User: How does this nanobody sit on its target, ferredoxin?

Target: MAYVITERCASTKDASCTRVCPVECIHPTPDEPGYATAEQLYIDPDECIDCDACMEACPVDAIYPERRLPAEFADAAQRNAKYYA

Starting nanobody: EVQLVESGGGVVQPGGSLRLSCAASGFTSRRYWDYWYRQAAGIERELIASISSSGRTRYVDSVKGRFTISRDNSENTMYLQMNSLRAEDTGLYYCARVERLYGGGYGYGRYWGQGTLVTVSS

Predicted complex (target, then binder):
Amino acid sequence: MAYVITERCASTKDASCTRVCPVECIHPTPDEPGYATAEQLYIDPDECIDCDACMEACPVDAIYPERRLPAEFADAAQRNAKYYA
Amino acid sequence: EVQLVESGGGVVQPGGSLRLSCAASGFTSRRYWDYWYRQAAGIERELIASISSSGRTRYVDSVKGRFTISRDNSENTMYLQMNSLRAEDTGLYYCARVERLYGGGYGYGRYWGQGTLVTVSS
């Protein structure tokens, strides 16, 4: 079970989540070349260890555990996974 | 000058317990995330436990139910209580802290201790 970044991230791309992740599974980071053009940031569902740090750090509440993903963000899990596919 | 210093490592028999400490100094922010990692010989460093800024704890499956991370903010110290130790728990244990100084992805720092050795020998 992984955490998922929703499209609410698109308005800010704050990137606090990339800094607090203990396994560095969130991309693109501000230091990576794709950061400026990415619509949002994405969690790698295969690397995520379910630690909650990213959700706590996000200033716009864009991040949810997959099992509690609000219905308005139903496609977000697939969008995160496709980024790493 | 920020610093993390681990202590409490040592040699223990299988089934034994150890308590590791990580003393933090020089940090000025109230927002920080703390972690314990371990590294066995020939293996990459792995996360084993986390405690979030608000105090929520998480564990990887291999230590769940045996290890407890905790933090005493008044002493600027975090702990790892390790019970029911096994030979495979042998390794160098590192604490780490991510501190938020200001908002945005450039307002954070990640810091590491030097490590404390835990040896579980039968």
């Amino acid at each position: 079970m992984a955490y998922v970044i929703t499209e609410r991230c698109a308005s800010t791309k704050d990137a606090s989540c990339t800094r607090v992740c203990p396994v560095e599974c969130i991309h693109p980071t501000p230091d990576e070349p794709g950061y400026a053009t990415a619509e949002q940031l994405y969690i790698d569902p295969d690397e995520c260890i379910d630690c909650d740090a990213c959700m706590e750090a996000c200033p716009v509440d864009a991040i949810y555990p997959e099992r509690r993903l609000p219905a308005e963000f139903a496609d977000a899990a697939q969008r995160n996974a496709k980024y790493y596919a | 000058e920020v610093q993390l210093v681990e202590s409490g490592g040592g040699v223990v028999q299988p089934g034994g317990s150890l308590r590791l400490s990580c003393a933090a100094s020089g940090f000025t922010s109230r927002r920080y995330w703390d972690y314990w990692y371990r590294q066995a010989a020939g293996i990459e460093r792995e996360l084993i436990a986390s405690i979030s800024s608000s105090g929520r704890t998480r564990y990887v499956d291999s230590v769940k139910g045996r290890f407890t991370i905790s933090r005493d903010n008044s002493e600027n110290t975090m702990y790892l209580q390790m019970n029911s130790l096994r030979a495979e728990d042998t390794g160098l244990y590192y604490c780490a802290r991510v501190e938020r100084l200001y908002g945005g992805g450039y307002g954070y720092g990640r810091y590491w201790g030097q490590g404390t050795l835990v040896t579980v020998s039968s």

Model: Binder W33, Y35, Y37 and L47 cover a largely nonpolar patch around target V20 and P22. CDR2 meets the target's acidic D52 and E56, while CDR3 gathers around target R19. Numbering is sequential along each chain, not an antibody scheme. All structures and outcomes here are computed predictions, unconfirmed by experiment.

User: What does S50->R + R58->Q do in CDR2?

Model: It scores far below the start, with no reliable placement on the target. Originally, binder S50 grazes target C51, while binder R58 rests against that cysteine and hydrogen-bonds to the target's D50 backbone. Arginine may be too bulky at 50, but either swap could be responsible.

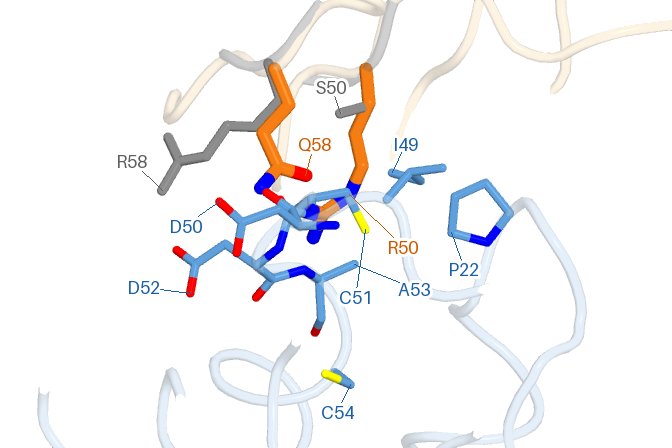
S50->R + R58->Q overlaid on the earlier pose near target D50 and C51, with old side chains gray, new ones orange and target residues blue. Each close-up shows one of several predicted models, with close polar atoms joined by dashes; the text goes by what most predictions agree on, which may be fewer bonds.

User: And G105->W in CDR3?

Model: Predicted binding improves, making this the current lead. The glycine's backbone hydrogen-bonds to target D14 and R19. Tryptophan keeps the R19 bond, trades the other for one to target T18, and lies against target A15, R19, P30 and D31. Binder Y108 also gains a backbone bond to R19. The surface buried by the broad ring probably explains the gain.

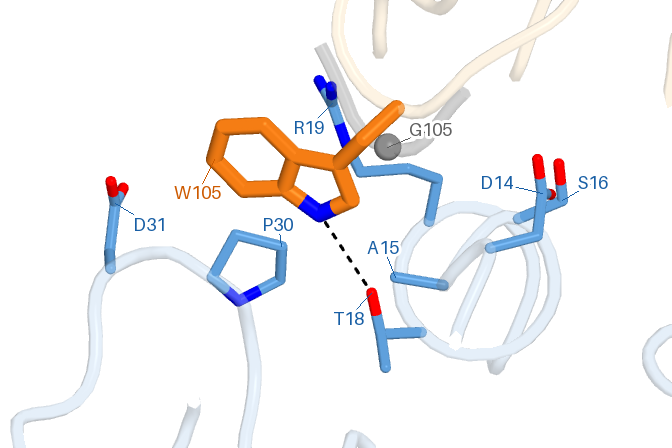
G105->W beside target A15, T18, R19, P30 and D31.

User: What about W33->K in CDR1?

Model: It comes out behind the current lead in the prediction. Tryptophan covers target V20, A53 and A57 and hydrogen-bonds to E56. With lysine, the nanobody sits differently, contacting target V23 and forming a salt bridge with target E47. That charge pair apparently cannot make up for the original fit.

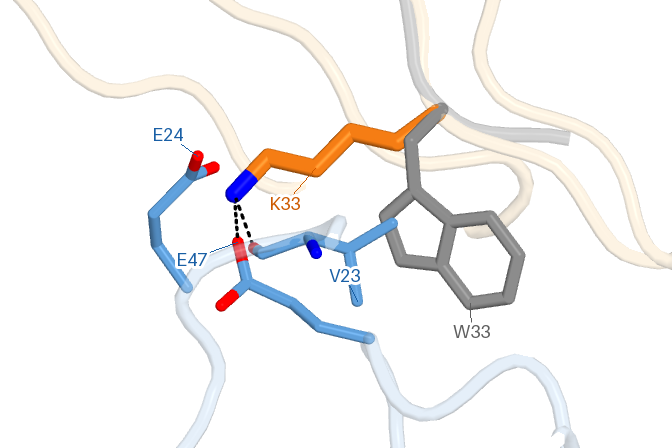
W33->K near target V23, E24 and E47, with the old binder overlaid on the new pose.

User: Does G109->V in CDR3 change anything?

Model: Predicted binding is essentially unchanged, so glycine stays. Either residue only brushes target R19, leaving valine little to bury. Binder R31 picks up a hydrogen bond to the target's E56 backbone, without evident benefit.

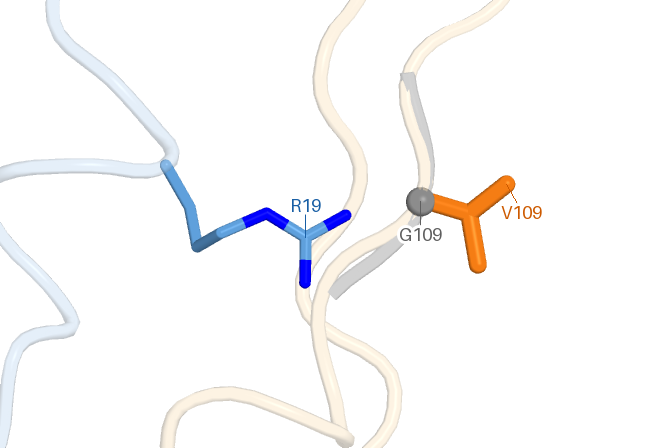
G109->V beside target R19.

User: How does S52->R + S53->N fare in CDR2?

Model: The modelled interaction gets much weaker, and the pose is uncertain. Both serines hydrogen-bond to target E56, S53 through its backbone. Although arginine complements glutamate in charge, larger side chains may crowd this close-fitting turn.

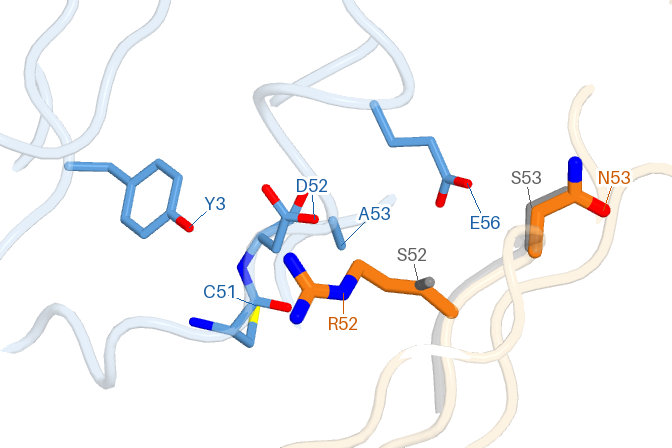
S52->R + S53->N on the earlier pose, near target D52, A53 and E56.

User: What happens with Y108->R + R110->A in CDR3?

Model: This trial scores far below the current lead and yields no dependable pose. Binder Y108 normally lies along target S16, R19 and V20, hydrogen-bonding to the first two, while binder R110 bonds to the backbone of target R19 and C21. Alanine cannot supply those side-chain bonds, and arginine at 108 might repel R19, but the effects aren't separated.

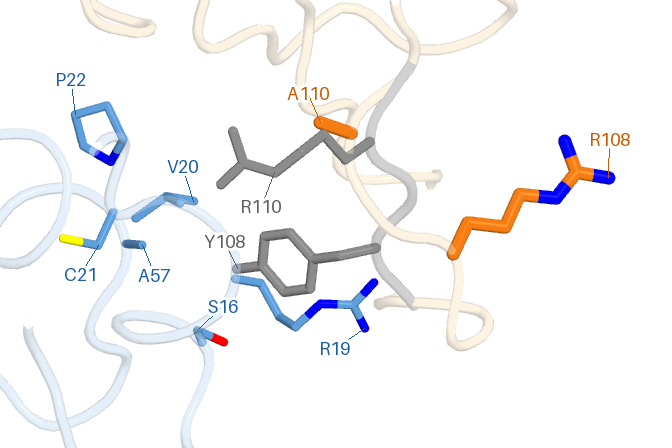
Y108->R + R110->A on the earlier pose, beside target S16, R19, V20 and C21.

User: And R31->N + R56->N, across CDR1 and CDR2?

Model: The pair is predicted to bind more tightly and joins W105 in the current lead. Binder R31 only skims target E56, and N31 has no consistent contact. At 56, a salt bridge with target D52 becomes a hydrogen bond. These contacts don't readily explain the gain, and neither swap can take the credit alone.

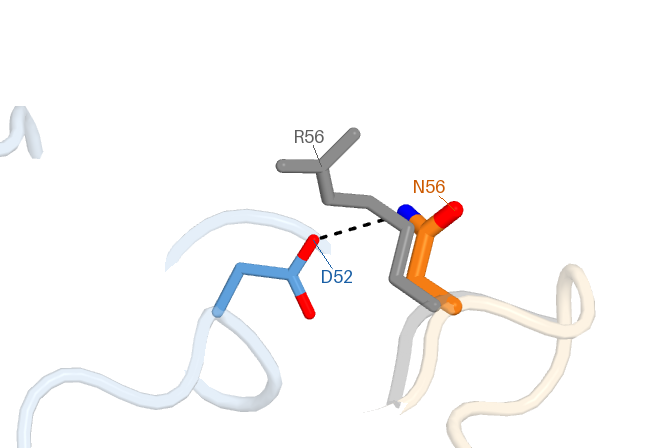
R56->N beside target D52.

User: What does Y35->D do in CDR1?

Model: Predicted binding is sharply reduced, with no trustworthy placement. Tyrosine hydrogen-bonds to the target's V20 backbone and leans on its P22. Aspartate is probably too short for that bond, and would put a charge against a nonpolar patch.

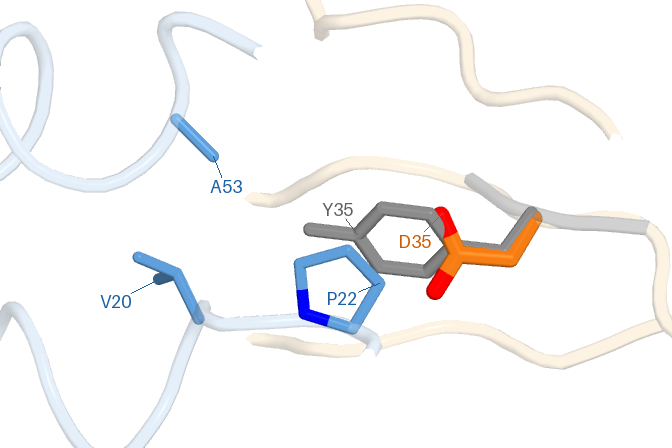
Y35->D on the earlier pose, near target V20, P22 and A53.

User: How about W33->R?

Model: It falls far behind in the prediction, and its pose is unresolved. Arginine could in principle pair with target E56, but it lacks the ring that covers target V20, A53 and A57. Together with the lysine trial, this suggests that nonpolar coverage matters more here than opposite charge.

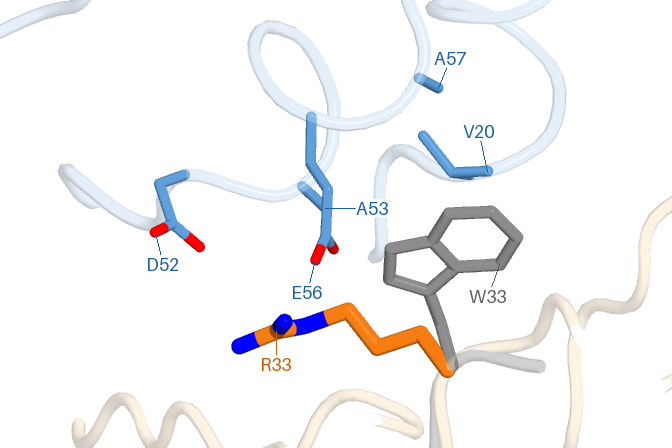
W33->R on the earlier pose, among target V20, A53, E56 and A57.

User: And W33->Y + R110->L?

Model: This variant is predicted to bind far more weakly. Tyrosine retains contact with target V20 and A53 and the bond to E56, but misses A57. Leucine loses the arginine's bonds to the target backbone at R19 and C21. Packing also disappears between binder Y37 and target P22, and between binder V98 and target V20. The lost bonds are a plausible cause, though tyrosine may contribute.

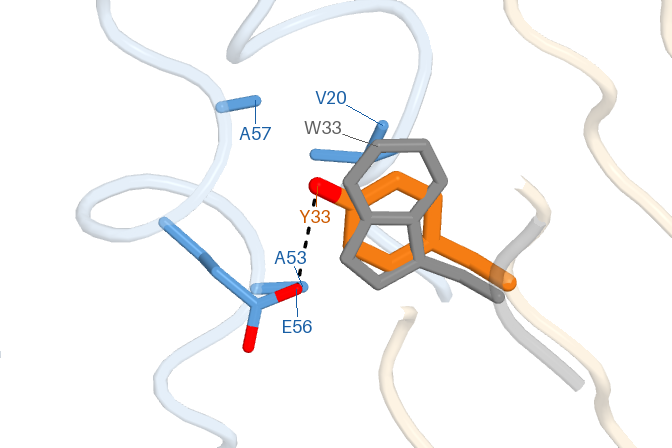
W33->Y among target V20, A53, E56 and A57.

User: What comes of S50->T + R58->H?

Model: The modelled interaction gets stronger, and both swaps enter the current lead. Where serine grazes target C51, threonine, with its extra methyl group, meets target P22. Histidine moves the hydrogen bond from the target's D50 backbone to that of I49 and nestles against I49, D50 and C51. Binder R100 also gains a bond to the target's A57 backbone. Snugger packing may be the reason, though only the pair is tested.

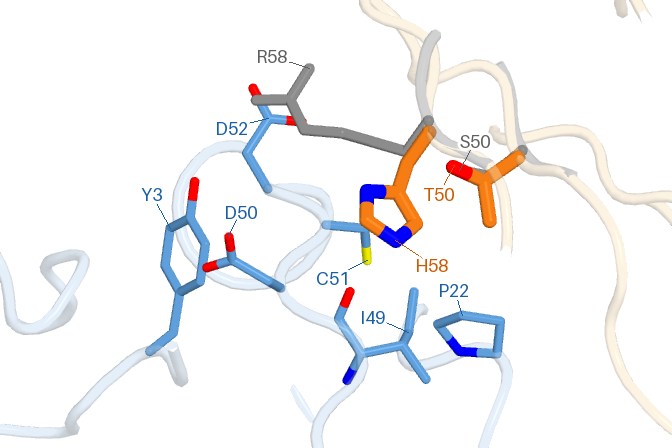
S50->T + R58->H beside target P22, I49, D50 and C51.

User: How does W105->F compare?

Model: It scores about level with the current lead, which keeps tryptophan. In that design, binder W105 covers target A15, R19, T29 and P30, with a backbone bond to R19. Phenylalanine preserves all this, adding contact with target D31 and a backbone bond to target D14. Either aromatic ring seems sufficient.

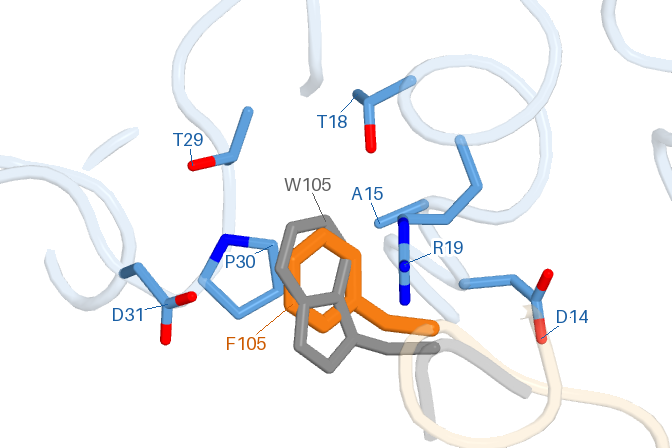
W105->F among target A15, R19, T29, P30 and D31.

User: What about Y35->G + S53->K?

Model: Predicted binding drops steeply, and no convincing pose emerges. Glycine removes the ring on target P22 and the hydroxyl that reaches the target's V20 backbone. Binder S53 bonds to target E56 through its backbone, which lysine could in principle preserve. Losing tyrosine may therefore be enough, although lysine isn't cleared.

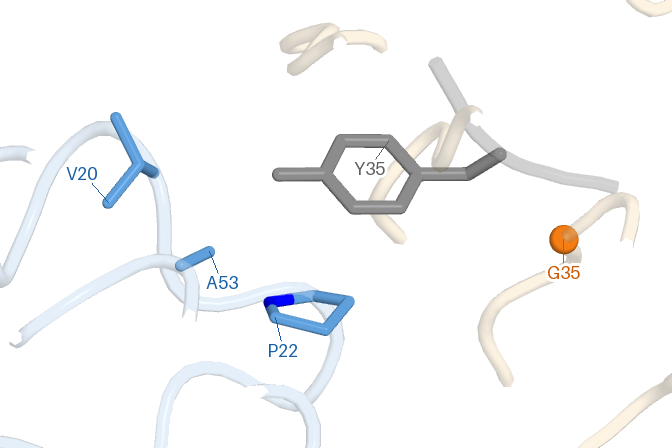
Y35->G near target V20, P22 and A53.

User: And W105->T?

Model: It scores below the current lead. Threonine keeps the backbone bond and packing with target R19, but gives up target A15, T29 and P30. It appears too small to span that surface.

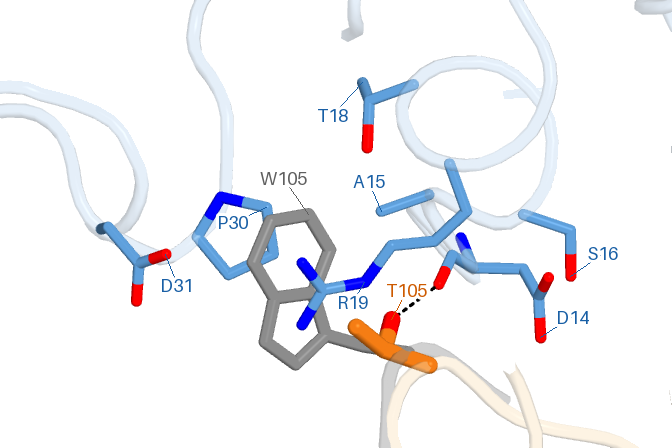
W105->T near target A15, R19 and P30.

User: What does W105->G do in this background?

Model: The modelled interaction gets weaker. Glycine bonds to target D14 and R19, and binder Y106 settles against target P30, as at the start. However, the tryptophan's packing is gone, along with binder Y108's backbone bond to R19. This supports the idea that the ring itself helps.

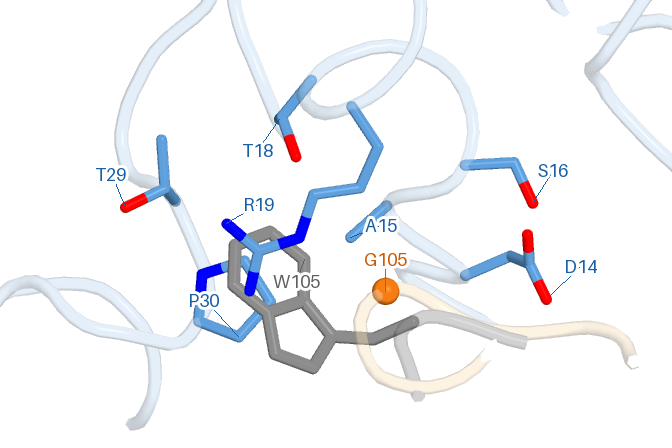
W105->G near target D14, A15, R19 and P30.

User: How does Y35->N + R110->E fare?

Model: It comes out far behind in the prediction, without a credible pose. Binder Y35 and R110 together hydrogen-bond to the target backbone from R19 to C21. Asparagine lacks tyrosine's reach and its ring for target P22, and glutamate cannot donate bonds to backbone carbonyls. Either loss could account for the result.

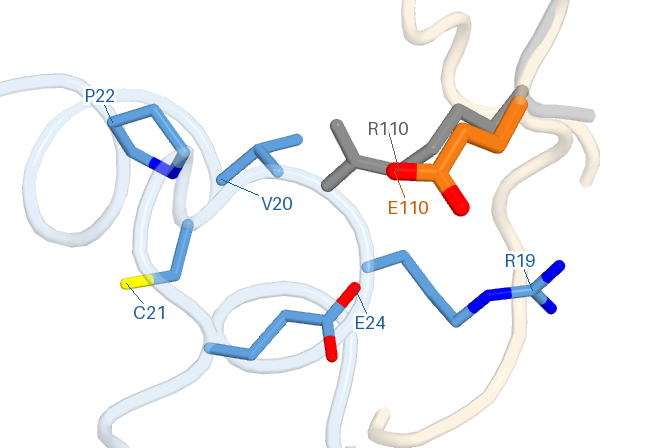
R110->E on the earlier pose, near target R19, C21 and E24.

User: Which design is best overall, and what does this target want?

Model: The best carries R31->N + S50->T + R56->N + R58->H + G105->W. It scores far above the start, with a confidently predicted interface.

Its sequence: EVQLVESGGGVVQPGGSLRLSCAASGFTSRNYWDYWYRQAAGIERELIATISSSGNTHYVDSVKGRFTISRDNSENTMYLQMNSLRAEDTGLYYCARVERLYGGWYGYGRYWGQGTLVTVSS

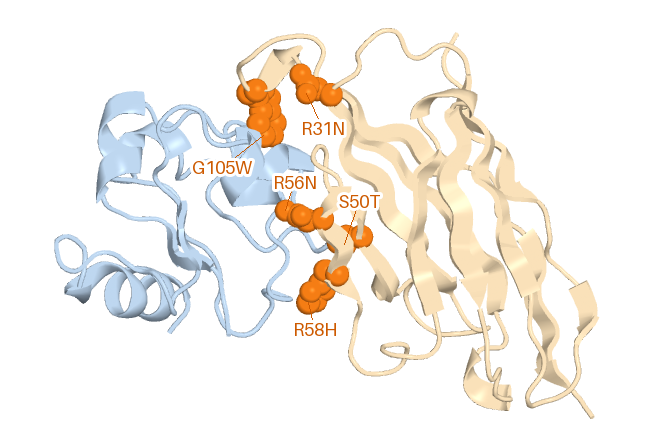
The whole final complex, with the target pale blue, the binder pale orange and side chains that differ from the start as orange spheres.

The predictions favor aromatic coverage of the target's nonpolar surfaces: binder W33 over target V20, A53 and A57, binder Y35 against target P22, and tryptophan or phenylalanine at 105 across target A15, R19 and P30.

Around these, they favor keeping binder Y108 and R110 along the target's R19 region, and small serines at 52 and 53 beside target E56. Binder T50 with H58, and N31 with N56, are also preferred. All of these surrounding preferences rest on paired swaps, so each individual role is less certain.

The predictions argue against charged replacements at binder 33 or 35, small residues at 105 and, more tentatively, long basic side chains at 50, 52 or 53. Although this target is acidic, added positive charge appears to be no substitute for close packing and well-placed hydrogen bonds.